# Side-chain swaps in an antibody against a TfoX N-terminal domain-containing protein

The target is an archaeal TfoX N-terminal domain-containing protein: MPSGANSLEKVRSVLPEITARKMMGEYLLYMDGILFGGIYDDRLLLKITKASSTMLKEYDSALPYDGGGEMILFSEPYDEELLKKVVMAMVPELRK

The starting antibody Fv, numbered sequentially along each chain: VH: EVQLVESGGGVVQPGRSLRLSCAASGFTFSDYVMHWVRQAPGKGLEWVAVITYDGSKKYYADSVKGRFTISRDNSKSTLYLQMNNLRAEDTAVYYCARNIDAAGKFDLRRANVLEYWGQGTLVTVSS VL: QSVLTQPPSVSAAPGQKVTISCSGSSSDNGIYIYSWYQQLPGTAPKLLIYDDDDRASGIPDRFSGSKSGTSATLGITGLQTGDEADYYCGTWDSSDEVAVFGGGTKLTVL

Predicted starting complex, target first:
């Protein structure tokens, strides 16, 4: 079935500065050391923050897995400018 | 209040099988990712296996892959470890451990973080 | 698989500070998120620190965690005789998708 590595490469082409941590078959995505979302069943999901919920009003929500918290589904084809802007806005909100 | 009680340990010969159980109480068992961790006498901790709360995903240490099977019965609040083809190096105290996050707040980055541990059950594999 | 290296033992007097190091392999993909566990003699391990520097519920603030690169440090101040235990760091190895513990550090309070 779909390769998580291919999905990761698509996201890294837009956000080359991210790092990824593979855990239990999914990818956790970090910007500047801050977890902002992940790749779950080859879907890019972003944490719900004030910025992401505001900037991504037209995007659907989804669960990353059963028992996970609701996230925003950033569907393909990626709006690359929007993805860059939203992730950079999310990082300060998620910093401890 | 949270309790994890392991059972089923004992002395067995190499090549034999043993099934461990972990009875959980004081929390909603089906909301938590669960683990087995072992500790050989006088040695450090060695992670063995993890199972997601619905049992859909299971991961194993290389040392036990193909021989051990983690499983759960959420209706009985019980975690299991089926250990086949036991070897001398499997001799250890086996701990049942619960992930720190409940479902709904589960953060996959902490799926290996173990907040509550049982007291362990000893498995001795000796000829 | 990643190897987490800890000193085999450390010691200090009551009331003093001690640190315990945990070093990860540089061959990993570079993301280690550390947890720390205390194992008092004859007991099961107890979670002290997760997410590198967050204390578990009920853990006093004289226990602290920090991270620099692929290395983590557990700090214990105001050392008490009851702190005498084995201490383990833990992480997830994303390359092999397994949990990993360090070899453990025996703390002796003199």
């Amino acid at each position: 079935m779909p390769s998580g590595a291919n999905s990761l490469e698509k996201v890294r082409s837009v956000l080359p500065e991210i790092t990824a941590r593979k855990m239990m078959g999914e990818y956790l995505l970090y910007m500047d050391g801050i977890l902002f979302g992940g790749i779950y069943d080859d879907r890019l999901l972003l944490k719900i923050t004030k910025a992401s919920s505001t900037m991504l009003k037209e995007y659907d929500s989804a669960l990353p897995y059963d028992g996970g918290g609701e996230m925003i589904l950033f569907s393909e084809p990626y709006d690359e400018e929007l993805l860059k802007k939203v992730v950079m806005a999310m990082v300060p909100e998620l910093r401890k | 209040e949270v309790q994890l009680v392991e059972s089923g340990g004992g002395v067995v010969q190499p090549g034999r099988s043993l099934r461990l159980s972990c009875a959980a109480s004081g929390f909603t068992f089906s909301d938590y990712v669960m683990h087995w961790v072992r500790q050989a006498p006088g040695k450090g901790l060695e992670w063995v296996a993890v199972i997601t709360y619905d049992g859909s995903k299971k991961y194993y240490a290389d040392s036990v892959k193909g021989r051990f099977t983690i499983s759960r019965d959420n209706s009985k609040s019980t975690l299991y470890l089926q250990m086949n083809n036991l070897r001398a190096e499997d001799t250890a105290v086996y701990y049942c451990a619960r992930n720190i996050d409940a479902a709904g707040k589960f953060d996959l980055r902490r799926a290996n973080v173990l907040e509550y541990w049982g007291q362990g059950t000893l498995v001795t594999v000796s000829s | 698989q990643s190897v987490l290296t800890q000193p085999p033992s450390v010691s200090a007097a009551p009331g003093q500070k001690v640190t315990i190091s945990c070093s990860g392999s540089s061959s990993d993909n570079g993301i280690y998120i550390y947890s720390w566990y205390q194992q008092l003699p004859g007991t099961a391990p107890k979670l002290l620190i997760y997410d590198d520097d967050d204390r578990a519920s009920g853990i006093p603030d004289r226990f602290s965690g920090s991270k620099s690169g692929t290395s983590a440090t557990l700090g214990i101040t105001g050392l008490q005789t009851g702190d005498e235990a084995d201490y383990y760091c833990g992480t997830w190895d994303s390359s092999d998708e397994v949990a990993v513990f360090g070899g453990g550090t025996k703390l002796t309070v003199l």

None of these antibodies has been made or assayed; their structures and binding effects are all predictions.

Design 1. With heavy-chain T52W and Y53M, predicted affinity rises. Thr52 only grazes target Met24, whereas the larger Trp52 rests against target Met24 and Tyr65. Met53 keeps contact with target Gly67 but gives up the tyrosine's hydrogen bonds to the backbone of target Asp66 and Gly67. The added packing may outweigh that loss, though neither swap is tested alone. This design becomes the parent.

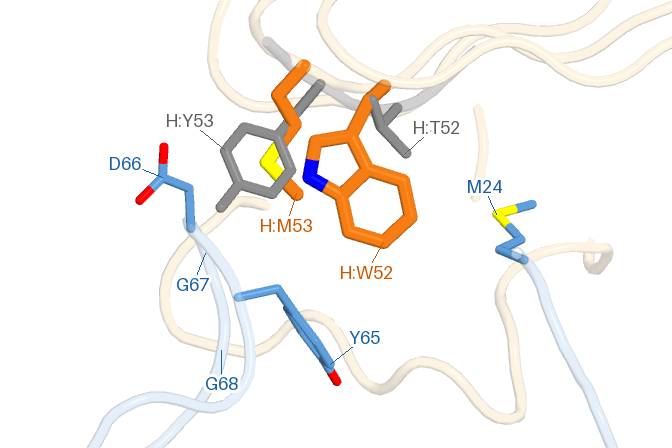
Heavy-chain T52W and Y53M, with old side chains gray, new ones orange, and target residues including Met24, Tyr65, Asp66 and Gly67 blue. Throughout, dashed lines are the polar contacts of just the one model drawn; the discussion ignores those that don't recur across predictions.

Design 2. Heavy-chain A103D is computed to be strongly favorable. Ala103 brushes target Gly67 and Asp103 makes no lasting contact, so the effect seems indirect. Heavy-chain Val33 and Lys57 now lie against target Met24, while heavy-chain Asp54 no longer sits near target Asp66, perhaps easing repulsion. Some contacts with target Gly67 disappear. This is the new parent.

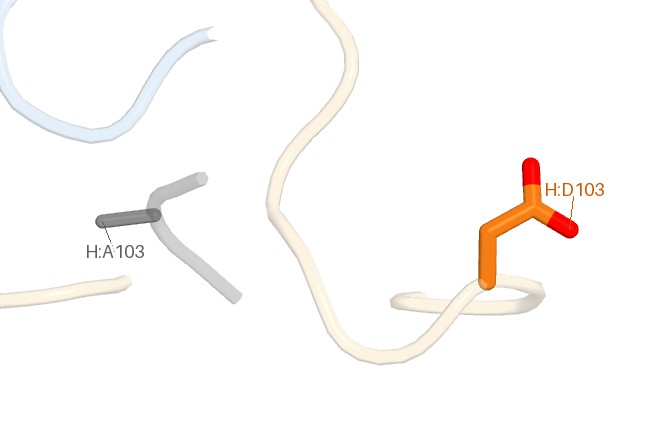
Heavy-chain A103D, with the old binder laid onto the new pose and no target residue near enough to draw.

Design 3. Heavy-chain V33I leaves predicted affinity about level. Valine touches target Met24 and isoleucine loses that contact, which suggests it is dispensable. The parent stays.

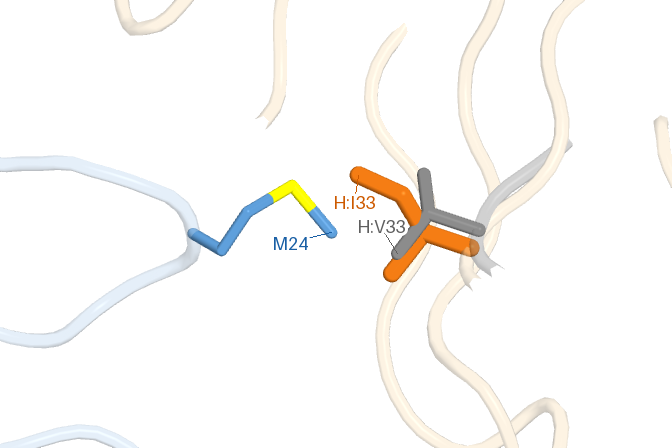
Heavy-chain V33I beside target Met24.

Design 4. Heavy-chain L108P with light-chain I31V is a far poorer predicted binder and is dropped. In the parent, Leu108 nestles among target Met23, Met24, Glu26 and Tyr65, its backbone hydrogen-bonding to that tyrosine, while Ile31 meets target Thr19, Arg21 and Tyr30. Proline restricts the backbone and lacks an amide hydrogen, so it may disrupt this fit, but the variant cannot be placed reliably.

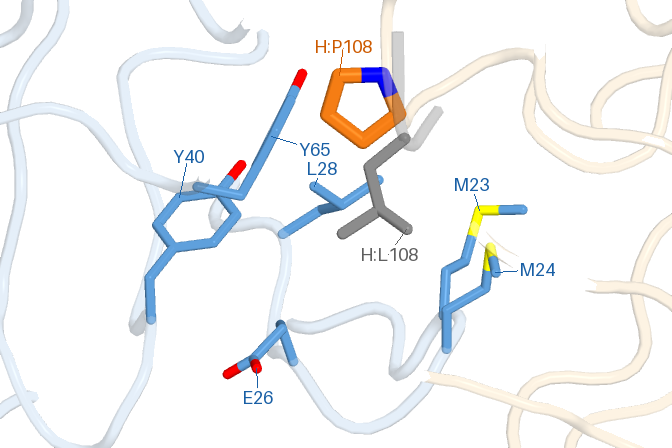
Heavy-chain L108P among target Met23, Met24, Glu26 and Tyr65.

Design 5. Predicted affinity falls with heavy-chain V50P and K57F. Pro50 still touches target Met24. Phe57 lies against target Met24 and Gly25, but cannot reproduce lysine's salt bridge to target Glu26 or its hydrogen bond to the target backbone. Either those losses or strain from proline could be responsible. Neither swap is kept.

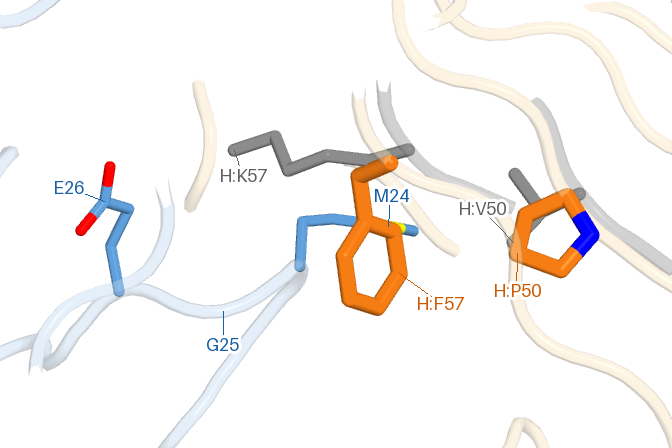
Heavy-chain V50P and K57F near target Met24, Gly25 and Glu26.

Design 6. Heavy-chain K57R and light-chain I31V are together computed to be neutral. Arginine preserves the bridge to target Glu26 and the hydrogen bond to the backbone of target Met24, so either positive residue seems to serve. The shorter Val31 loses target Tyr30 but retains target Thr19 and Arg21. The parent is unchanged.

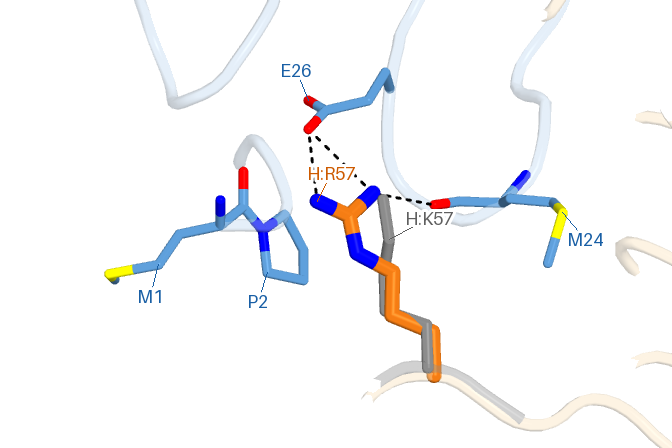
Heavy-chain K57R near target Met24 and Glu26.

Design 7. Heavy-chain M53Y and R109Y make a poorer predicted binder, so the parent stands. Tyr53 regains a hydrogen bond to the backbone of target Asp66. Tyr109 removes a positive charge near target Lys47 and touches target Leu35. Both changes look helpful, and the contacts do not explain the decline.

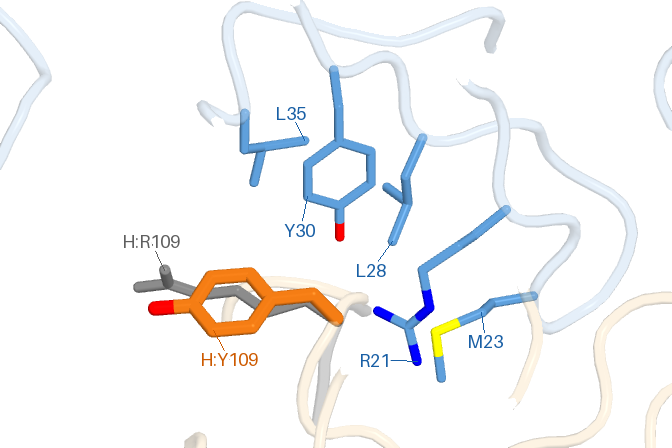
Heavy-chain R109Y with target Arg21, Leu28, Tyr30 and Leu35.

Design 8. On combining heavy-chain L108T and light-chain E97L, predicted affinity falls steeply. No dependable pose emerges, leaving only the parent's contacts as clues. Threonine puts a smaller, polar group in Leu108's largely hydrophobic site. Leucine cannot supply Glu97's salt bridge to target Lys22 or its hydrogen bonds to the backbone of target Met24 and Gly25. The pair is discarded.

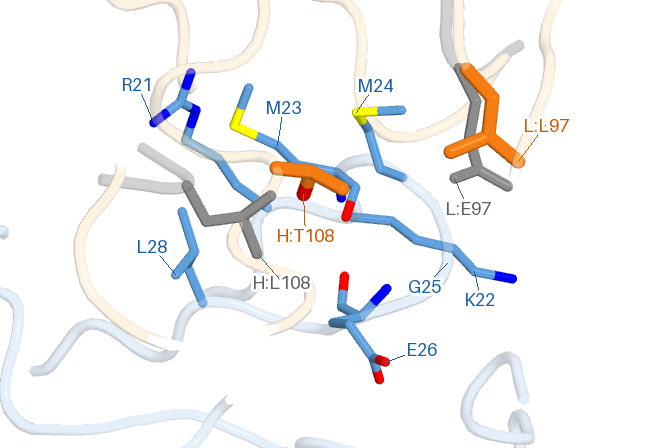
Heavy-chain L108T and light-chain E97L laid onto the parent's pose, with target Lys22, Met23, Met24 and Gly25.

Design 9. Heavy-chain R109L with light-chain E97N is computed to be very unfavorable and is set aside. Leu109 trades arginine's proximity to target Lys47 for contact with target Leu28. Asn97 still bonds to the backbone of target Met24 but loses target Lys22 and Gly25, and heavy-chain Asp54 again approaches target Asp66. Worse charge pairing is a plausible cause.

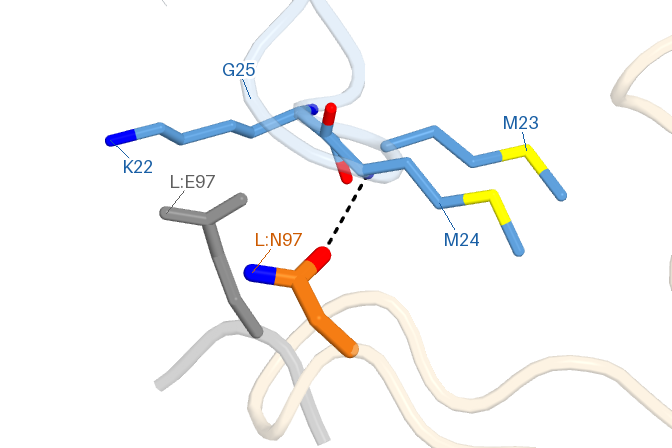
Light-chain E97N beside target Lys22, Met24 and Gly25.

Design 10. Predicted affinity falls with heavy-chain M53Y and light-chain S94T. Tyr53 again bonds to the backbone of target Asp66. Thr94 keeps target Arg21 but loses serine's packing and hydrogen bond at target Lys22. Since design 7 also carries Tyr53, the tyrosine may contribute to the cost. The parent remains.

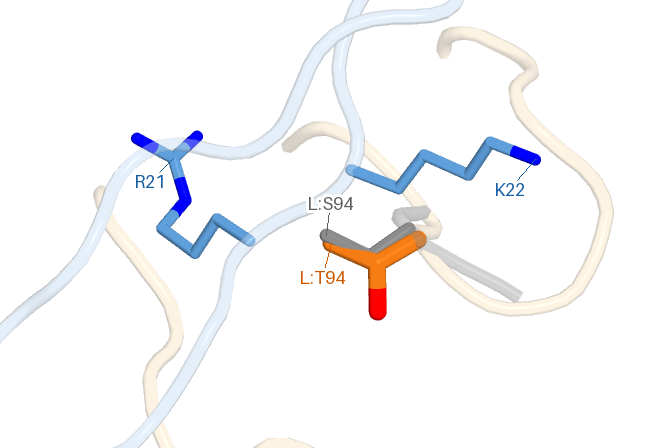
Light-chain S94T beside target Arg21 and Lys22.

Design 11. Heavy-chain Y59H plus D107L is a much poorer predicted binder and goes no further. The parent's Tyr59 covers target Met24 and hydrogen-bonds to the backbone of target Gly25, while Asp107 scarcely reaches target Tyr65. Histidine may be too short, or the aspartate may support its own loop; the pose is too uncertain to tell.

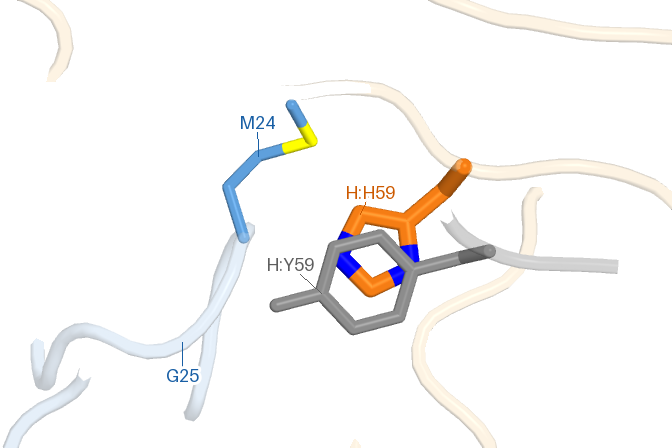
Heavy-chain Y59H near target Met24 and Gly25.

Design 12. Heavy-chain A111L and light-chain W92R are computed to be highly unfavorable. Leu111 meets target Met24 more fully than alanine does, but the pose shifts, separating heavy-chain Val50 from target Met24 and heavy-chain Trp52 from target Tyr65. Arg92 loses tryptophan's hydrogen bond to target Lys22 and sits near the positive target Arg21. Crowding or repulsion could explain the shift. Both swaps are dropped.

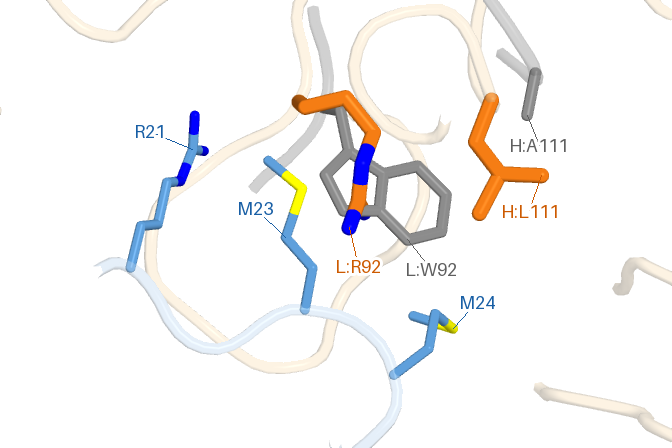
Heavy-chain A111L and light-chain W92R near target Arg21, Met23 and Met24, with the old binder laid onto the new pose.

Design 13. With heavy-chain R109E and light-chain W92D, predicted affinity rises. Glu109 removes the like charge near target Lys47, rests on target Leu28 and Leu35, and bonds through its backbone to target Arg21. Asp92 gives up the hydrogen bond to target Lys22, keeps target Met23 and gains a salt bridge to target Arg21. Acids appear to suit this positive patch, though their contributions cannot be separated. This becomes the parent.

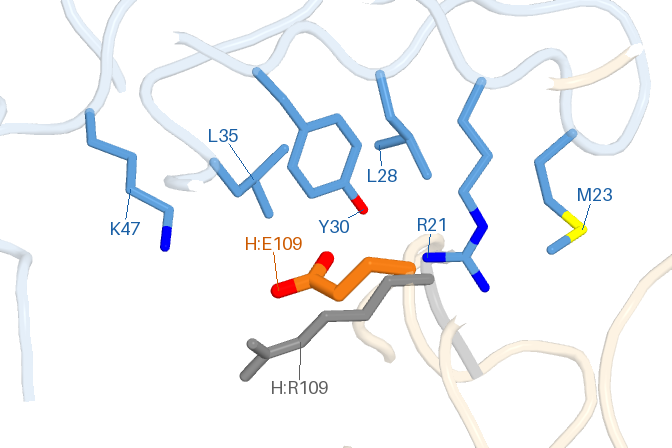
Heavy-chain R109E with target Arg21, Leu28, Leu35 and Lys47.

Design 14. Light-chain S94A makes essentially no difference to predicted affinity. Serine in this parent only skims target Lys22, as does alanine, so the hydroxyl seems to matter little here. Serine stays.

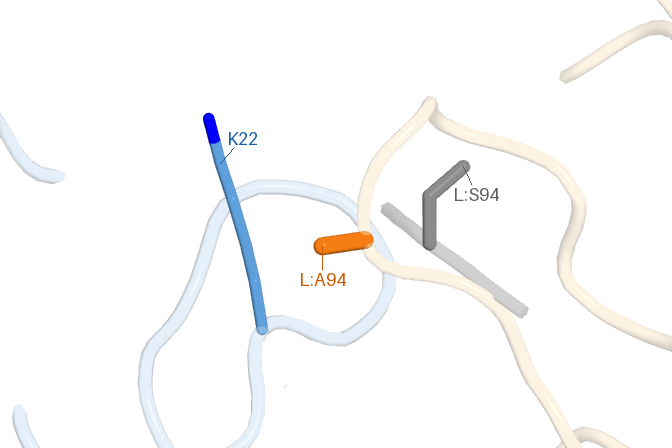
Light-chain S94A beside target Lys22.

Design 15. Heavy-chain L108P and light-chain I31V, repeated on the current parent, give a far poorer predicted binder and are not kept. Pro108 loses target Met24, Glu26 and Tyr40 and the hydrogen bond to target Tyr65, while Val31 makes only glancing contact. Because design 6 tolerates Val31, proline is the likelier cause.

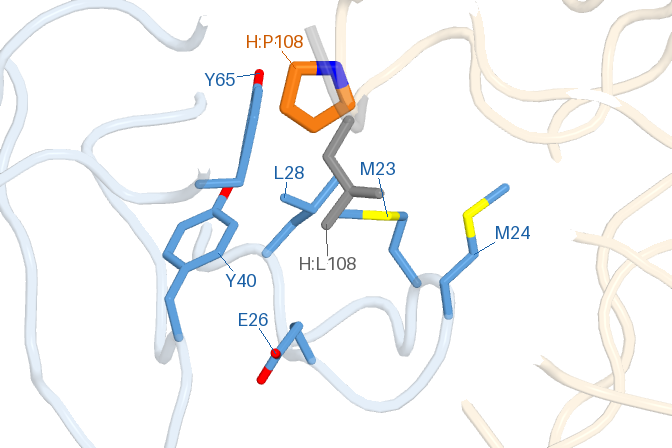
Heavy-chain L108P among target Met24, Glu26, Tyr40 and Tyr65.

The best overall is design 13, a far better predicted binder than the start, carrying heavy-chain T52W, Y53M, A103D and R109E and light-chain W92D: VH: EVQLVESGGGVVQPGRSLRLSCAASGFTFSDYVMHWVRQAPGKGLEWVAVIWMDGSKKYYADSVKGRFTISRDNSKSTLYLQMNNLRAEDTAVYYCARNIDADGKFDLERANVLEYWGQGTLVTVSS VL: QSVLTQPPSVSAAPGQKVTISCSGSSSDNGIYIYSWYQQLPGTAPKLLIYDDDDRASGIPDRFSGSKSGTSATLGITGLQTGDEADYYCGTDDSSDEVAVFGGGTKLTVL

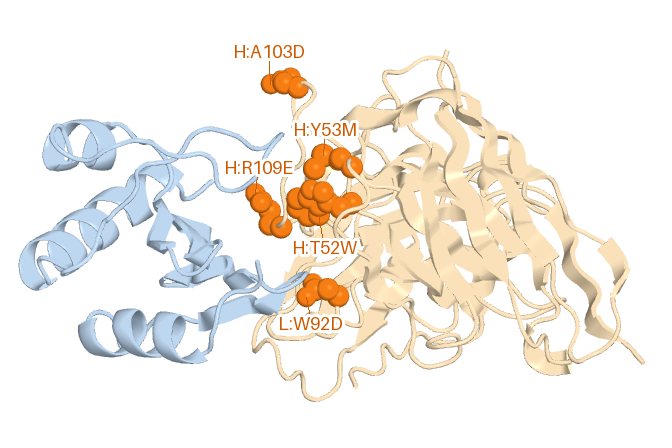
The final complex, with the target pale blue, the binder pale orange and side chains that differ from the start as orange spheres.

For this target, the predictions favor a hydrophobic center flanked by complementary charges. Heavy-chain Leu108, with aromatic Trp52, Tyr59 and Phe106, covers the surface around target Met23, Met24 and Tyr65. A positive residue at heavy-chain 57 meets target Glu26, and acids at heavy-chain 109 and light-chain 92 together suit the region of target Arg21 and Lys47. Heavy-chain Asp103 is favored despite lacking a steady contact. Light-chain Glu97 seems worth keeping, although it is only swapped in pairs and is not among the final contacts.

The predictions argue against proline at heavy-chain 108. Less certainly, since the evidence comes from paired swaps, they disfavor threonine there, a smaller ring at heavy-chain 59, loss of charge at heavy-chain 57, and bulk at heavy-chain 111 combined with positive charge at light-chain 92.